# Shaping an antibody against a PadR family regulator

The target is a bacterial transcription regulator of the PadR family. Its site combines β-strands with neighboring helices and loops, presenting aromatic side chains among charged ones.

Target sequence: MDTKNDKWHTQLRKGTFELAILLLLKNDAMYGYQITKKLQEDSSFPIADGSIYPILRRMSANGWIGSFKEEHEGRSRKYYYLTDAGKEISEDRWNEFLTVYSFLNNLQAGGE

Starting antibody Fv: VH: EVTLKESGPALVKPTQTLTLTCTFSGFSLSSPSVIAGWIRQPPGKALEWLANILGFIRKYYNPSLKNRLTISKDTSKNQVVLTMTNMDPVDTATYYCARLLLGYIAVWGQGTMVTVSS VL: DIQMTQSPSSLSASVGDRVTITCLASEDIDNLLAWYQQKPGKAPKLLIYAASSLQSGVPSRFSGSGSGTDYTLTISSLQPEDFATYYCQQYVTMVHTFGGGTKVEIK

Co-folded model of the target and the binder:
Amino acid sequence: MDTKNDKWHTQLRKGTFELAILLLLKNDAMYGYQITKKLQEDSSFPIADGSIYPILRRMSANGWIGSFKEEHEGRSRKYYYLTDAGKEISEDRWNEFLTVYSFLNNLQAGGE
Amino acid sequence: EVTLKESGPALVKPTQTLTLTCTFSGFSLSSPSVIAGWIRQPPGKALEWLANILGFIRKYYNPSLKNRLTISKDTSKNQVVLTMTNMDPVDTATYYCARLLLGYIAVWGQGTMVTVSS
Amino acid sequence: DIQMTQSPSSLSASVGDRVTITCLASEDIDNLLAWYQQKPGKAPKLLIYAASSLQSGVPSRFSGSGSGTDYTLTISSLQPEDFATYYCQQYVTMVHTFGGGTKVEIK
């Protein structure tokens, strides 16, 4: 298997995983497994079970998400939610993403 | 700067329902990331947590009082509302609203004294 | 429910004394603990969050420590404005619990 060809898909997603998580948390808190399954369900963000927690830990350390424990179906689960700082960074990162998209779209369309 | 101001009746008769409002200034409650809460303190006694609301849907109540409490947001007035049913003289306390950050209380209101007596 | 046991319930101290207040949780709260100061007739104010993080504007003589179930608030050199009641509070869940409070009085 040629790792260069497979790396494109992974590298494209790697820079946007945090933004995807921020956007998922926009309307309600979610626990880590729930976030993982939502990302996997859309197939746009392939992630292994349990791989999300280092990302969530980093985002929590930056103050973008908060957490709390709550029982769900008889289990104590750690829920994550968007902070005010997280909301701001989500909007900033989304706008930055749109800037990159617009530049590339102009090049692909032949410029003006 | 976020500021909080409680309002409601100073005197309530036993069995009546208490409705308290907390008006937020300097911040919008329409954001789903906002956490607000209510705490009370009977005269000379310890703080007692009553309720929290995360966003608009997730509501949490003191288990010993949960059948008596309702918390909600009124985003049109930028207010958090607490309703407590079947008031009793033991419910006499100062009631504080709160703005939570990462789960802890970052901003307290000034408090409003509610007396329950005939 | 997570119970918070705060001790002592009251203490007497002199200006300049080192004061230590303890808070014991009934289960591991993962350093998600806050300390509040309350003066008579006033709303509480935040001193420390995350067990050891000092809130902006709070004097450096205040410090927090501990882990797991055992937490401590220390005032290294008590000042006249520090005579107040202190409360701990867990926030590992959205069902919050306060300690019973510690009244610090002038000797």

All structures here are computed, and each outcome comes from comparing predicted interfaces, not from measurement. Antibody residues carry H: (heavy) or L: (light) and are numbered sequentially along each chain; target residues have no prefix.

The starting antibody is the first working design. Its H:Arg58 forms salt bridges with Asp28 and Glu70, hydrogen-bonds to the Ala29 backbone, and rests against Ala29 and Tyr79. Nonpolar side chains meet Phe68 and Tyr81.

## 1. H:Arg58 and L:Thr93

Leucine in place of H:Arg58, with valine in place of L:Thr93, leaves predicted binding about equal: true or false? False; it is far worse.

Leucine cannot form arginine's salt bridges, while L:Thr93 only grazes Lys69 beforehand. That makes the arginine the likelier loss, though the variant cannot be placed reliably on the target.

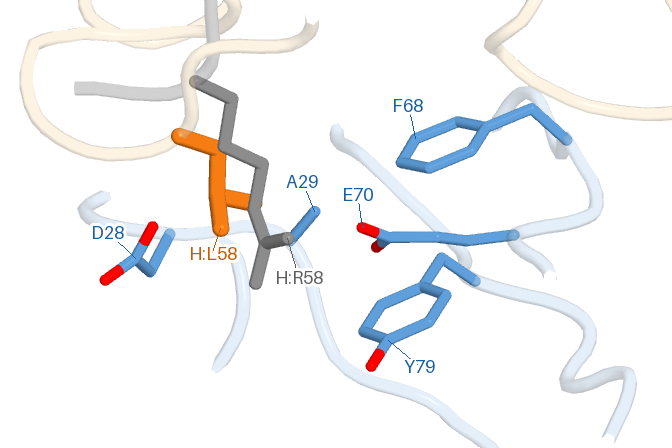
Leucine (orange) in place of H:Arg58 (gray), with target Asp28, Glu70 and Tyr79 in blue. In every panel, a dashed line is a polar contact in that particular model; the text counts only contacts that most of the models share.

## 2. L:Leu32 and L:Val92

Do glutamine in place of L:Leu32 and aspartate in place of L:Val92 make the binder less effective? No, it is predicted to be more effective, and becomes the working design.

In CDR-L3, aspartate keeps valine's packing and backbone hydrogen bond with Lys69 and adds a salt bridge to it. L:32 has no stable contact either way, so the charge pair plausibly explains the gain.

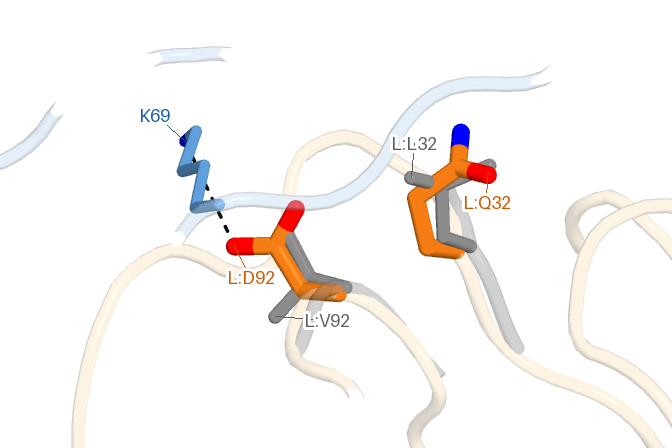
Aspartate at L:92 and glutamine at L:32, with Lys69.

## 3. H:Ile35, H:Arg58, H:Gly103 and L:Met94

Is binding preserved, improved or reduced with methionine in place of H:Ile35, asparagine in place of H:Arg58, arginine in place of H:Gly103 and glycine in place of L:Met94? Predicted binding is greatly reduced.

No dependable pose emerges. Besides removing the charge at H:58, the mutations alter residues touching Tyr81 (H:Ile35, H:Gly103) and Phe68 (L:Met94), so blame cannot be assigned.

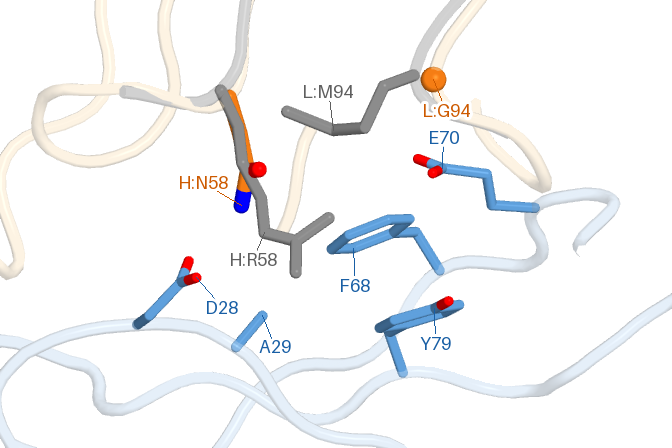
Asparagine at H:58 and glycine at L:94, overlaid on the earlier pose, with Asp28, Phe68 and Glu70.

## 4. H:Ala36, L:Gln32, L:Ser53 and L:Asp92

Are valine in place of H:Ala36, glutamate in place of L:Gln32, threonine in place of L:Ser53 and valine in place of L:Asp92 neutral together? Yes, about neutral in the prediction; the working design stays.

The Lys69 salt bridge disappears, L:Glu32 brushes Ser67, and the others make no lasting contact. The bridge seems dispensable in this combination, for reasons the contacts do not reveal.

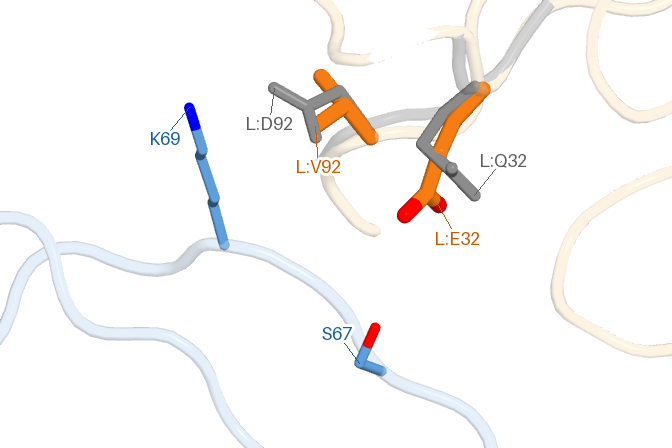
Valine at L:92 and glutamate at L:32, with Ser67 and Lys69.

## 5. H:Leu102

Would you expect asparagine in place of H:Leu102 to hold the target more firmly? The modelled hold is about the same, so leucine stays.

This CDR-H3 position still skims Tyr81 and Thr83 but leaves Ile65 and Gly66. L:Gln32 gains a hydrogen bond to the Ser67 backbone, without evident net benefit.

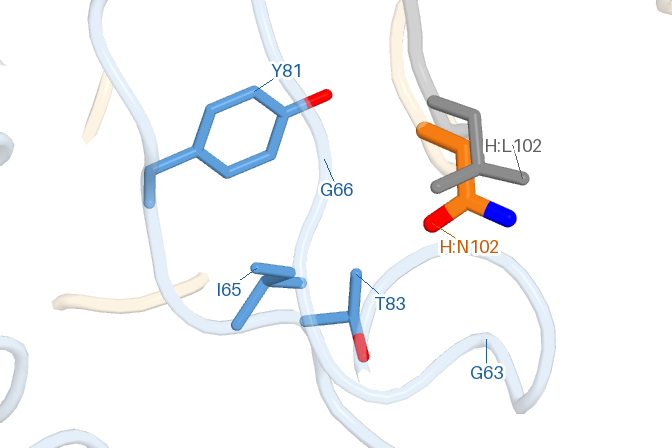
Asparagine at H:102, with Ile65, Tyr81 and Thr83.

## 6. H:Arg58, H:Tyr60, L:Asp30 and L:Asp92

True or false: binding stays level with methionine in place of H:Arg58, glycine in place of H:Tyr60, tryptophan in place of L:Asp30 and glutamate in place of L:Asp92? False; it is predicted to be far worse.

The pose is uncertain, but methionine lacks arginine's charge and glycine lacks the tyrosine side chain that bonds to Glu70. The acidic patch probably loses its partners.

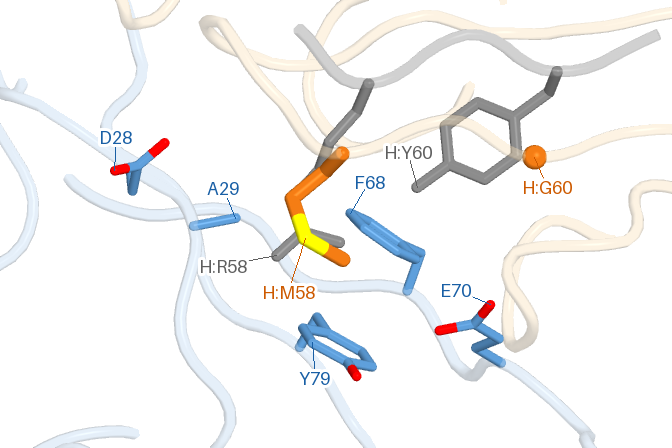
Methionine at H:58 and glycine at H:60, with Asp28 and Glu70.

## 7. H:Pro32, H:Val34, H:Leu100 and H:Leu101

Do glycine in place of H:Pro32, threonine in place of H:Val34, proline in place of H:Leu100 and alanine in place of H:Leu101 weaken binding? No, predicted binding improves, and all are carried forward.

The CDR-H1 pair touches the target only lightly, and the CDR-H3 pair has no consistent contact. H:Ser33 trades its hydrogen bond to Asp84 for one to the Leu25 backbone, while some packing against Thr83 and Lys69 is lost. Moving prolines and adding glycine may reshape the loops.

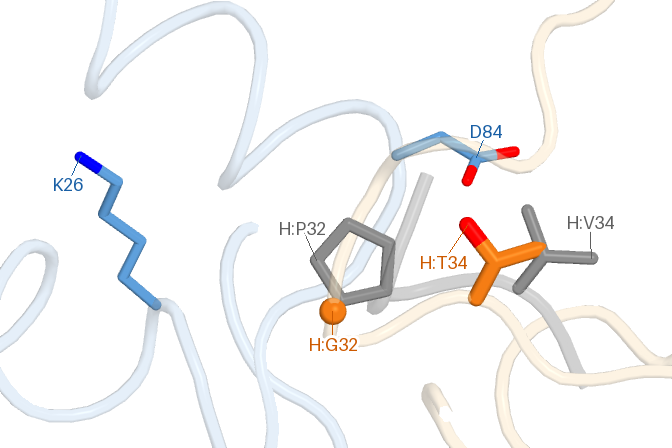
Glycine at H:32 and threonine at H:34, with Lys26 and Asp84.

## 8. H:Leu54, H:Leu102, L:Asp28 and L:Met94

Is binding preserved, improved or reduced by asparagine in place of H:Leu54, valine in place of H:Leu102, asparagine in place of L:Asp28 and isoleucine in place of L:Met94? It is sharply reduced in the prediction.

Beforehand, H:Leu54 and L:Met94 cover Phe68, and the leucine also meets Tyr81. Polar or differently branched replacements may fit these rings poorly, though there is no trustworthy pose to check.

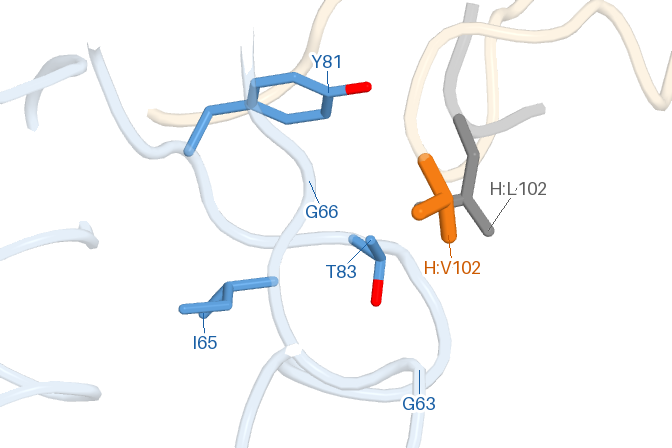
Valine at H:102, with Tyr81 and Thr83.

## 9. H:Leu102

Is valine in place of H:Leu102 neutral by itself? Yes, computed binding barely moves, and leucine stays.

Either side chain lies against Thr83. A new salt bridge from L:Asp30 to Lys78 and a hydrogen bond from L:Gln32 to Ser67 bring no clear gain. The previous drop therefore probably involves the other mutations.

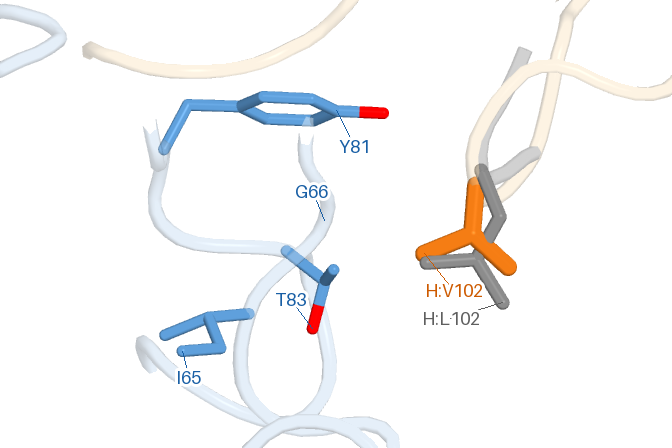
Valine at H:102, with Ile65, Gly66, Tyr81 and Thr83.

## 10. H:Leu102

Might asparagine in place of H:Leu102 give the current working design a firmer hold? Yes, the predicted hold is firmer, and the mutation is kept.

Asparagine retains the Thr83 packing, and its backbone hydrogen-bonds to Tyr81. The L:Asp28 backbone bonds to Lys69, L:Asp30 pairs with Lys78, and L:Gln32 bonds to the Ser67 backbone. Meanwhile H:Phe27, H:Ser33 and H:Leu54 loosen from Asp84, Leu25 and Tyr81, respectively. This mutation is neutral in variant 5, so its value appears to depend on the loop changes adopted since.

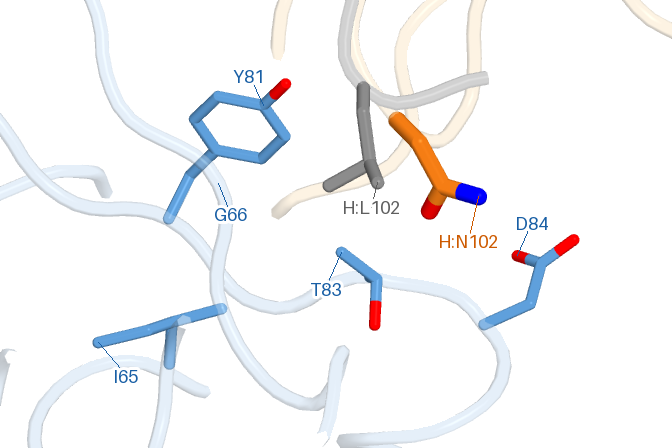
Asparagine at H:102, with Tyr81, Thr83 and Asp84.

## 11. H:Arg58

With only leucine in place of H:Arg58, predicted binding matches the working design: true or false? False; it is worse.

The salt bridges to Asp28 and Glu70, the Ala29 hydrogen bond and the Tyr79 packing vanish, leaving a faint touch on Ala29. This isolates arginine's contribution, which likely comes from its charge and reach.

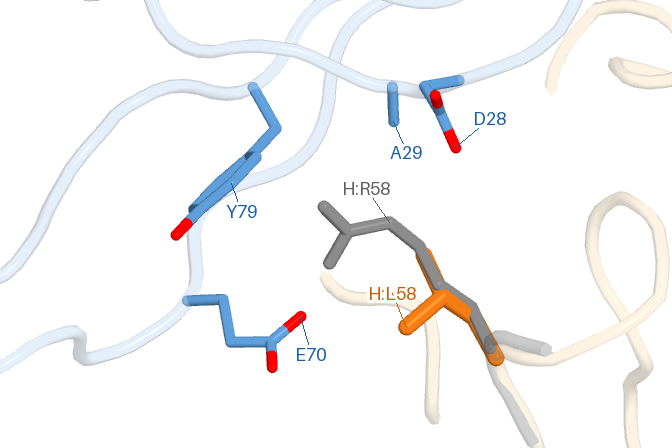
Leucine at H:58, with Asp28, Ala29, Glu70 and Tyr79.

## 12. H:Thr34 and L:Thr93

Do aspartate in place of H:Thr34 and glutamate in place of L:Thr93 make the binder less effective? No, it is modelled as about equally effective; neither is adopted.

At H:34, a hydrogen bond to Lys87 becomes a salt bridge. L:Glu93 settles against Lys69, and CDR-H1 gains bonds to the Lys26 backbone. The cost of stripping water from charged groups may offset these additions.

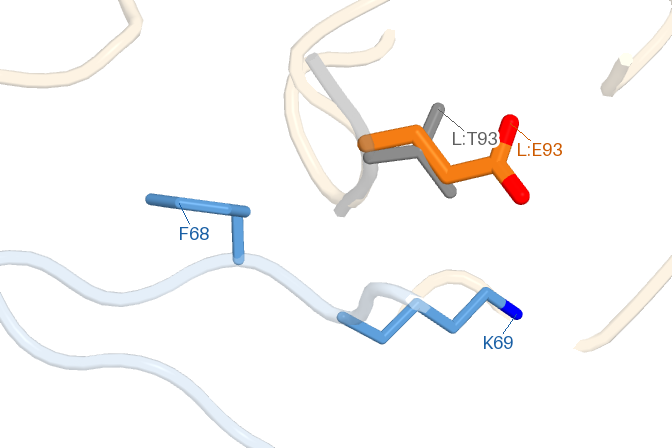
Glutamate at L:93, with Phe68 and Lys69.

## 13. H:Gly32, H:Ser33, L:Gln32 and L:Asp92

Is binding preserved, improved or reduced with proline in place of H:Gly32, threonine in place of H:Ser33, asparagine in place of L:Gln32 and isoleucine in place of L:Asp92? Predicted binding is reduced.

CDR-H1 gains packing against Lys26, Asn27 and Leu82. However, the shorter L:Asn32 misses Ser67, and the salt bridges to Lys69 and Lys78 disappear. These polar losses may outweigh the packing.

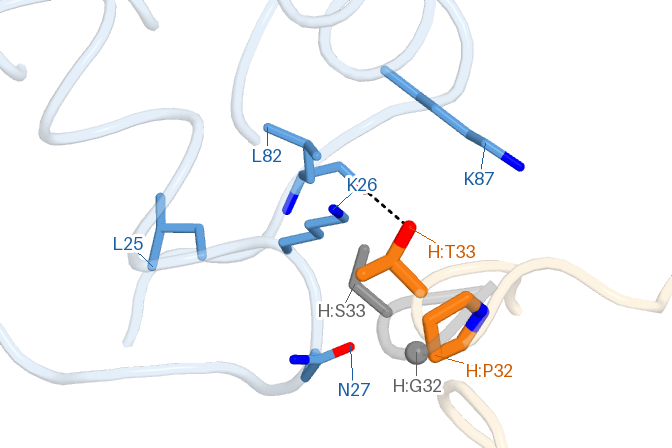
Proline at H:32 and threonine at H:33, with Lys26, Asn27 and Leu82.

## 14. H:Phe27 and H:Arg99

Are histidine in place of H:Phe27 and lysine in place of H:Arg99 neutral for binding? Yes, by prediction, and the working design stands.

Lysine preserves the salt bridge to Asp84, suggesting that either positive side chain serves. H:27 remains marginal to the interface.

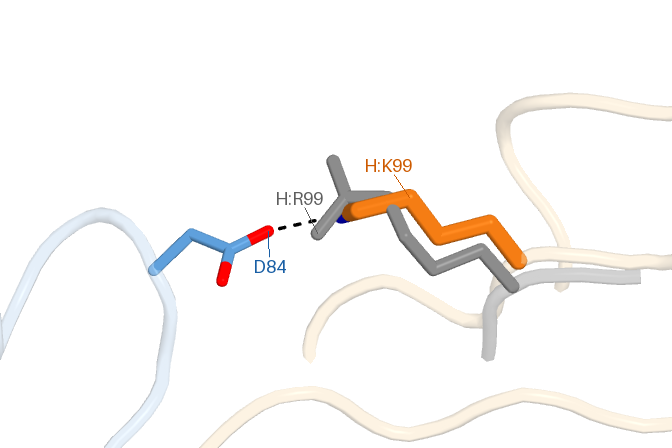
Lysine at H:99, with Asp84.

## 15. H:Gly32 and L:Asp92

Do you think serine in place of H:Gly32 and valine in place of L:Asp92 tighten the hold? No, the computed hold is weaker.

Serine adds hydrogen bonds to the Lys26 and Asn27 backbones, and heavy-chain packing grows. Yet Lys69 loses its salt bridge and its bond to L:Asp28. That loss may matter here, as may losing glycine's flexibility.

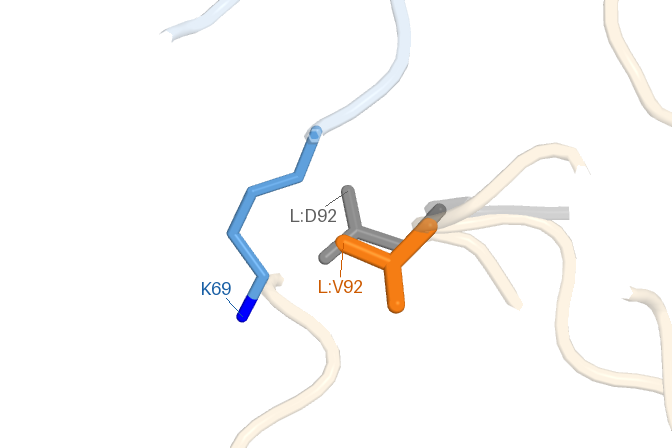
Valine at L:92, with Lys69.

## 16. H:Gly32, H:Tyr60, L:Glu27 and L:Gln32

True or false: tyrosine in place of H:Gly32, histidine in place of H:Tyr60, tryptophan in place of L:Glu27 and serine in place of L:Gln32 leave binding about equal? False; the prediction is far worse.

H:Tyr32 reaches Lys26, Leu82, Lys87 and Glu91, histidine keeps the Glu70 contacts, and tryptophan finds no regular partner. Light-chain hydrogen bonds from L:32 to Ser67 and L:Asp28 to Lys69 go, but the contacts do not fully explain so large a drop.

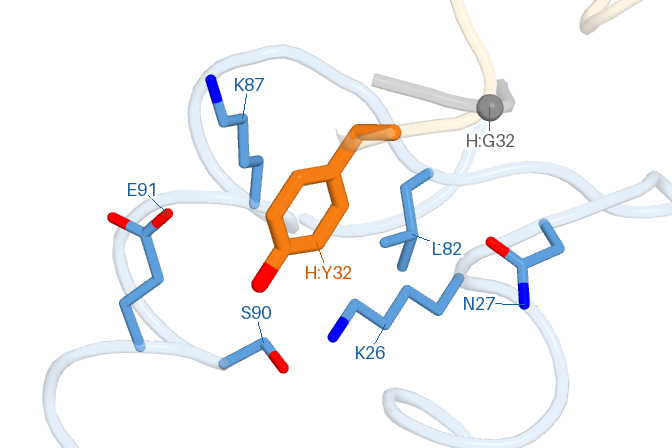
Tyrosine at H:32, with Lys26, Leu82, Lys87 and Glu91.

## 17. H:Ser33, H:Leu54, H:Arg99 and H:Ala101

Do glutamine in place of H:Ser33, phenylalanine in place of H:Leu54, tyrosine in place of H:Arg99 and tryptophan in place of H:Ala101 make binding less effective? Yes, predicted binding falls.

Glutamine meets Lys26, Asp28 and Lys87, and tryptophan leans on Asp84. But H:54 leaves Phe68 for Asp28, Ala29 and Tyr81, and H:Tyr99 offers Asp84 only a hydrogen bond. Added bulk seems a poor substitute for the original pairings.

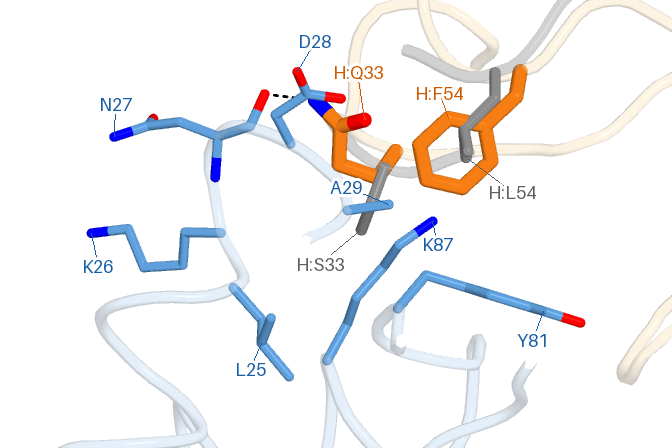
Glutamine at H:33 and phenylalanine at H:54, with Lys26, Asp28 and Tyr81.

## What the target asks of a binder

Variant 10 is the best overall, combining its mutation with those of variants 2 and 7. It is predicted to bind far better than the start, with moderate confidence in its interface.

Final sequence: VH: EVTLKESGPALVKPTQTLTLTCTFSGFSLSSGSTIAGWIRQPPGKALEWLANILGFIRKYYNPSLKNRLTISKDTSKNQVVLTMTNMDPVDTATYYCARPANGYIAVWGQGTMVTVSS VL: DIQMTQSPSSLSASVGDRVTITCLASEDIDNQLAWYQQKPGKAPKLLIYAASSLQSGVPSRFSGSGSGTDYTLTISSLQPEDFATYYCQQYDTMVHTFGGGTKVEIK

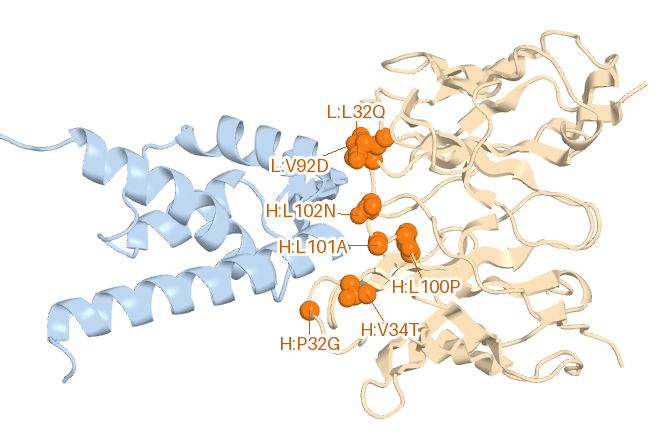
The final complex, with the target pale blue, the binder pale orange and side chains changed from the start as orange spheres.

The predictions favor arginine at H:58 facing Asp28 and Glu70, a hydrogen-bonding partner for Glu70 at H:60, and a positive charge at H:99 for Asp84. Nonpolar side chains at H:35, H:54 and L:94 suit Tyr81 and Phe68.

They also favor aspartates at L:92 and L:30 opposite Lys69 and Lys78, and glutamine at L:32 reaching Ser67, although none is tested alone and one combination tolerates valine at L:92. Asparagine at H:102 helps alongside H:Gly32, H:Thr34, H:Pro100 and H:Ala101.

The clearest thing to avoid is an uncharged replacement for H:Arg58. Combinations that disturb the Phe68 packing or replace H:Gly32 also lower predicted binding, even when they add contacts.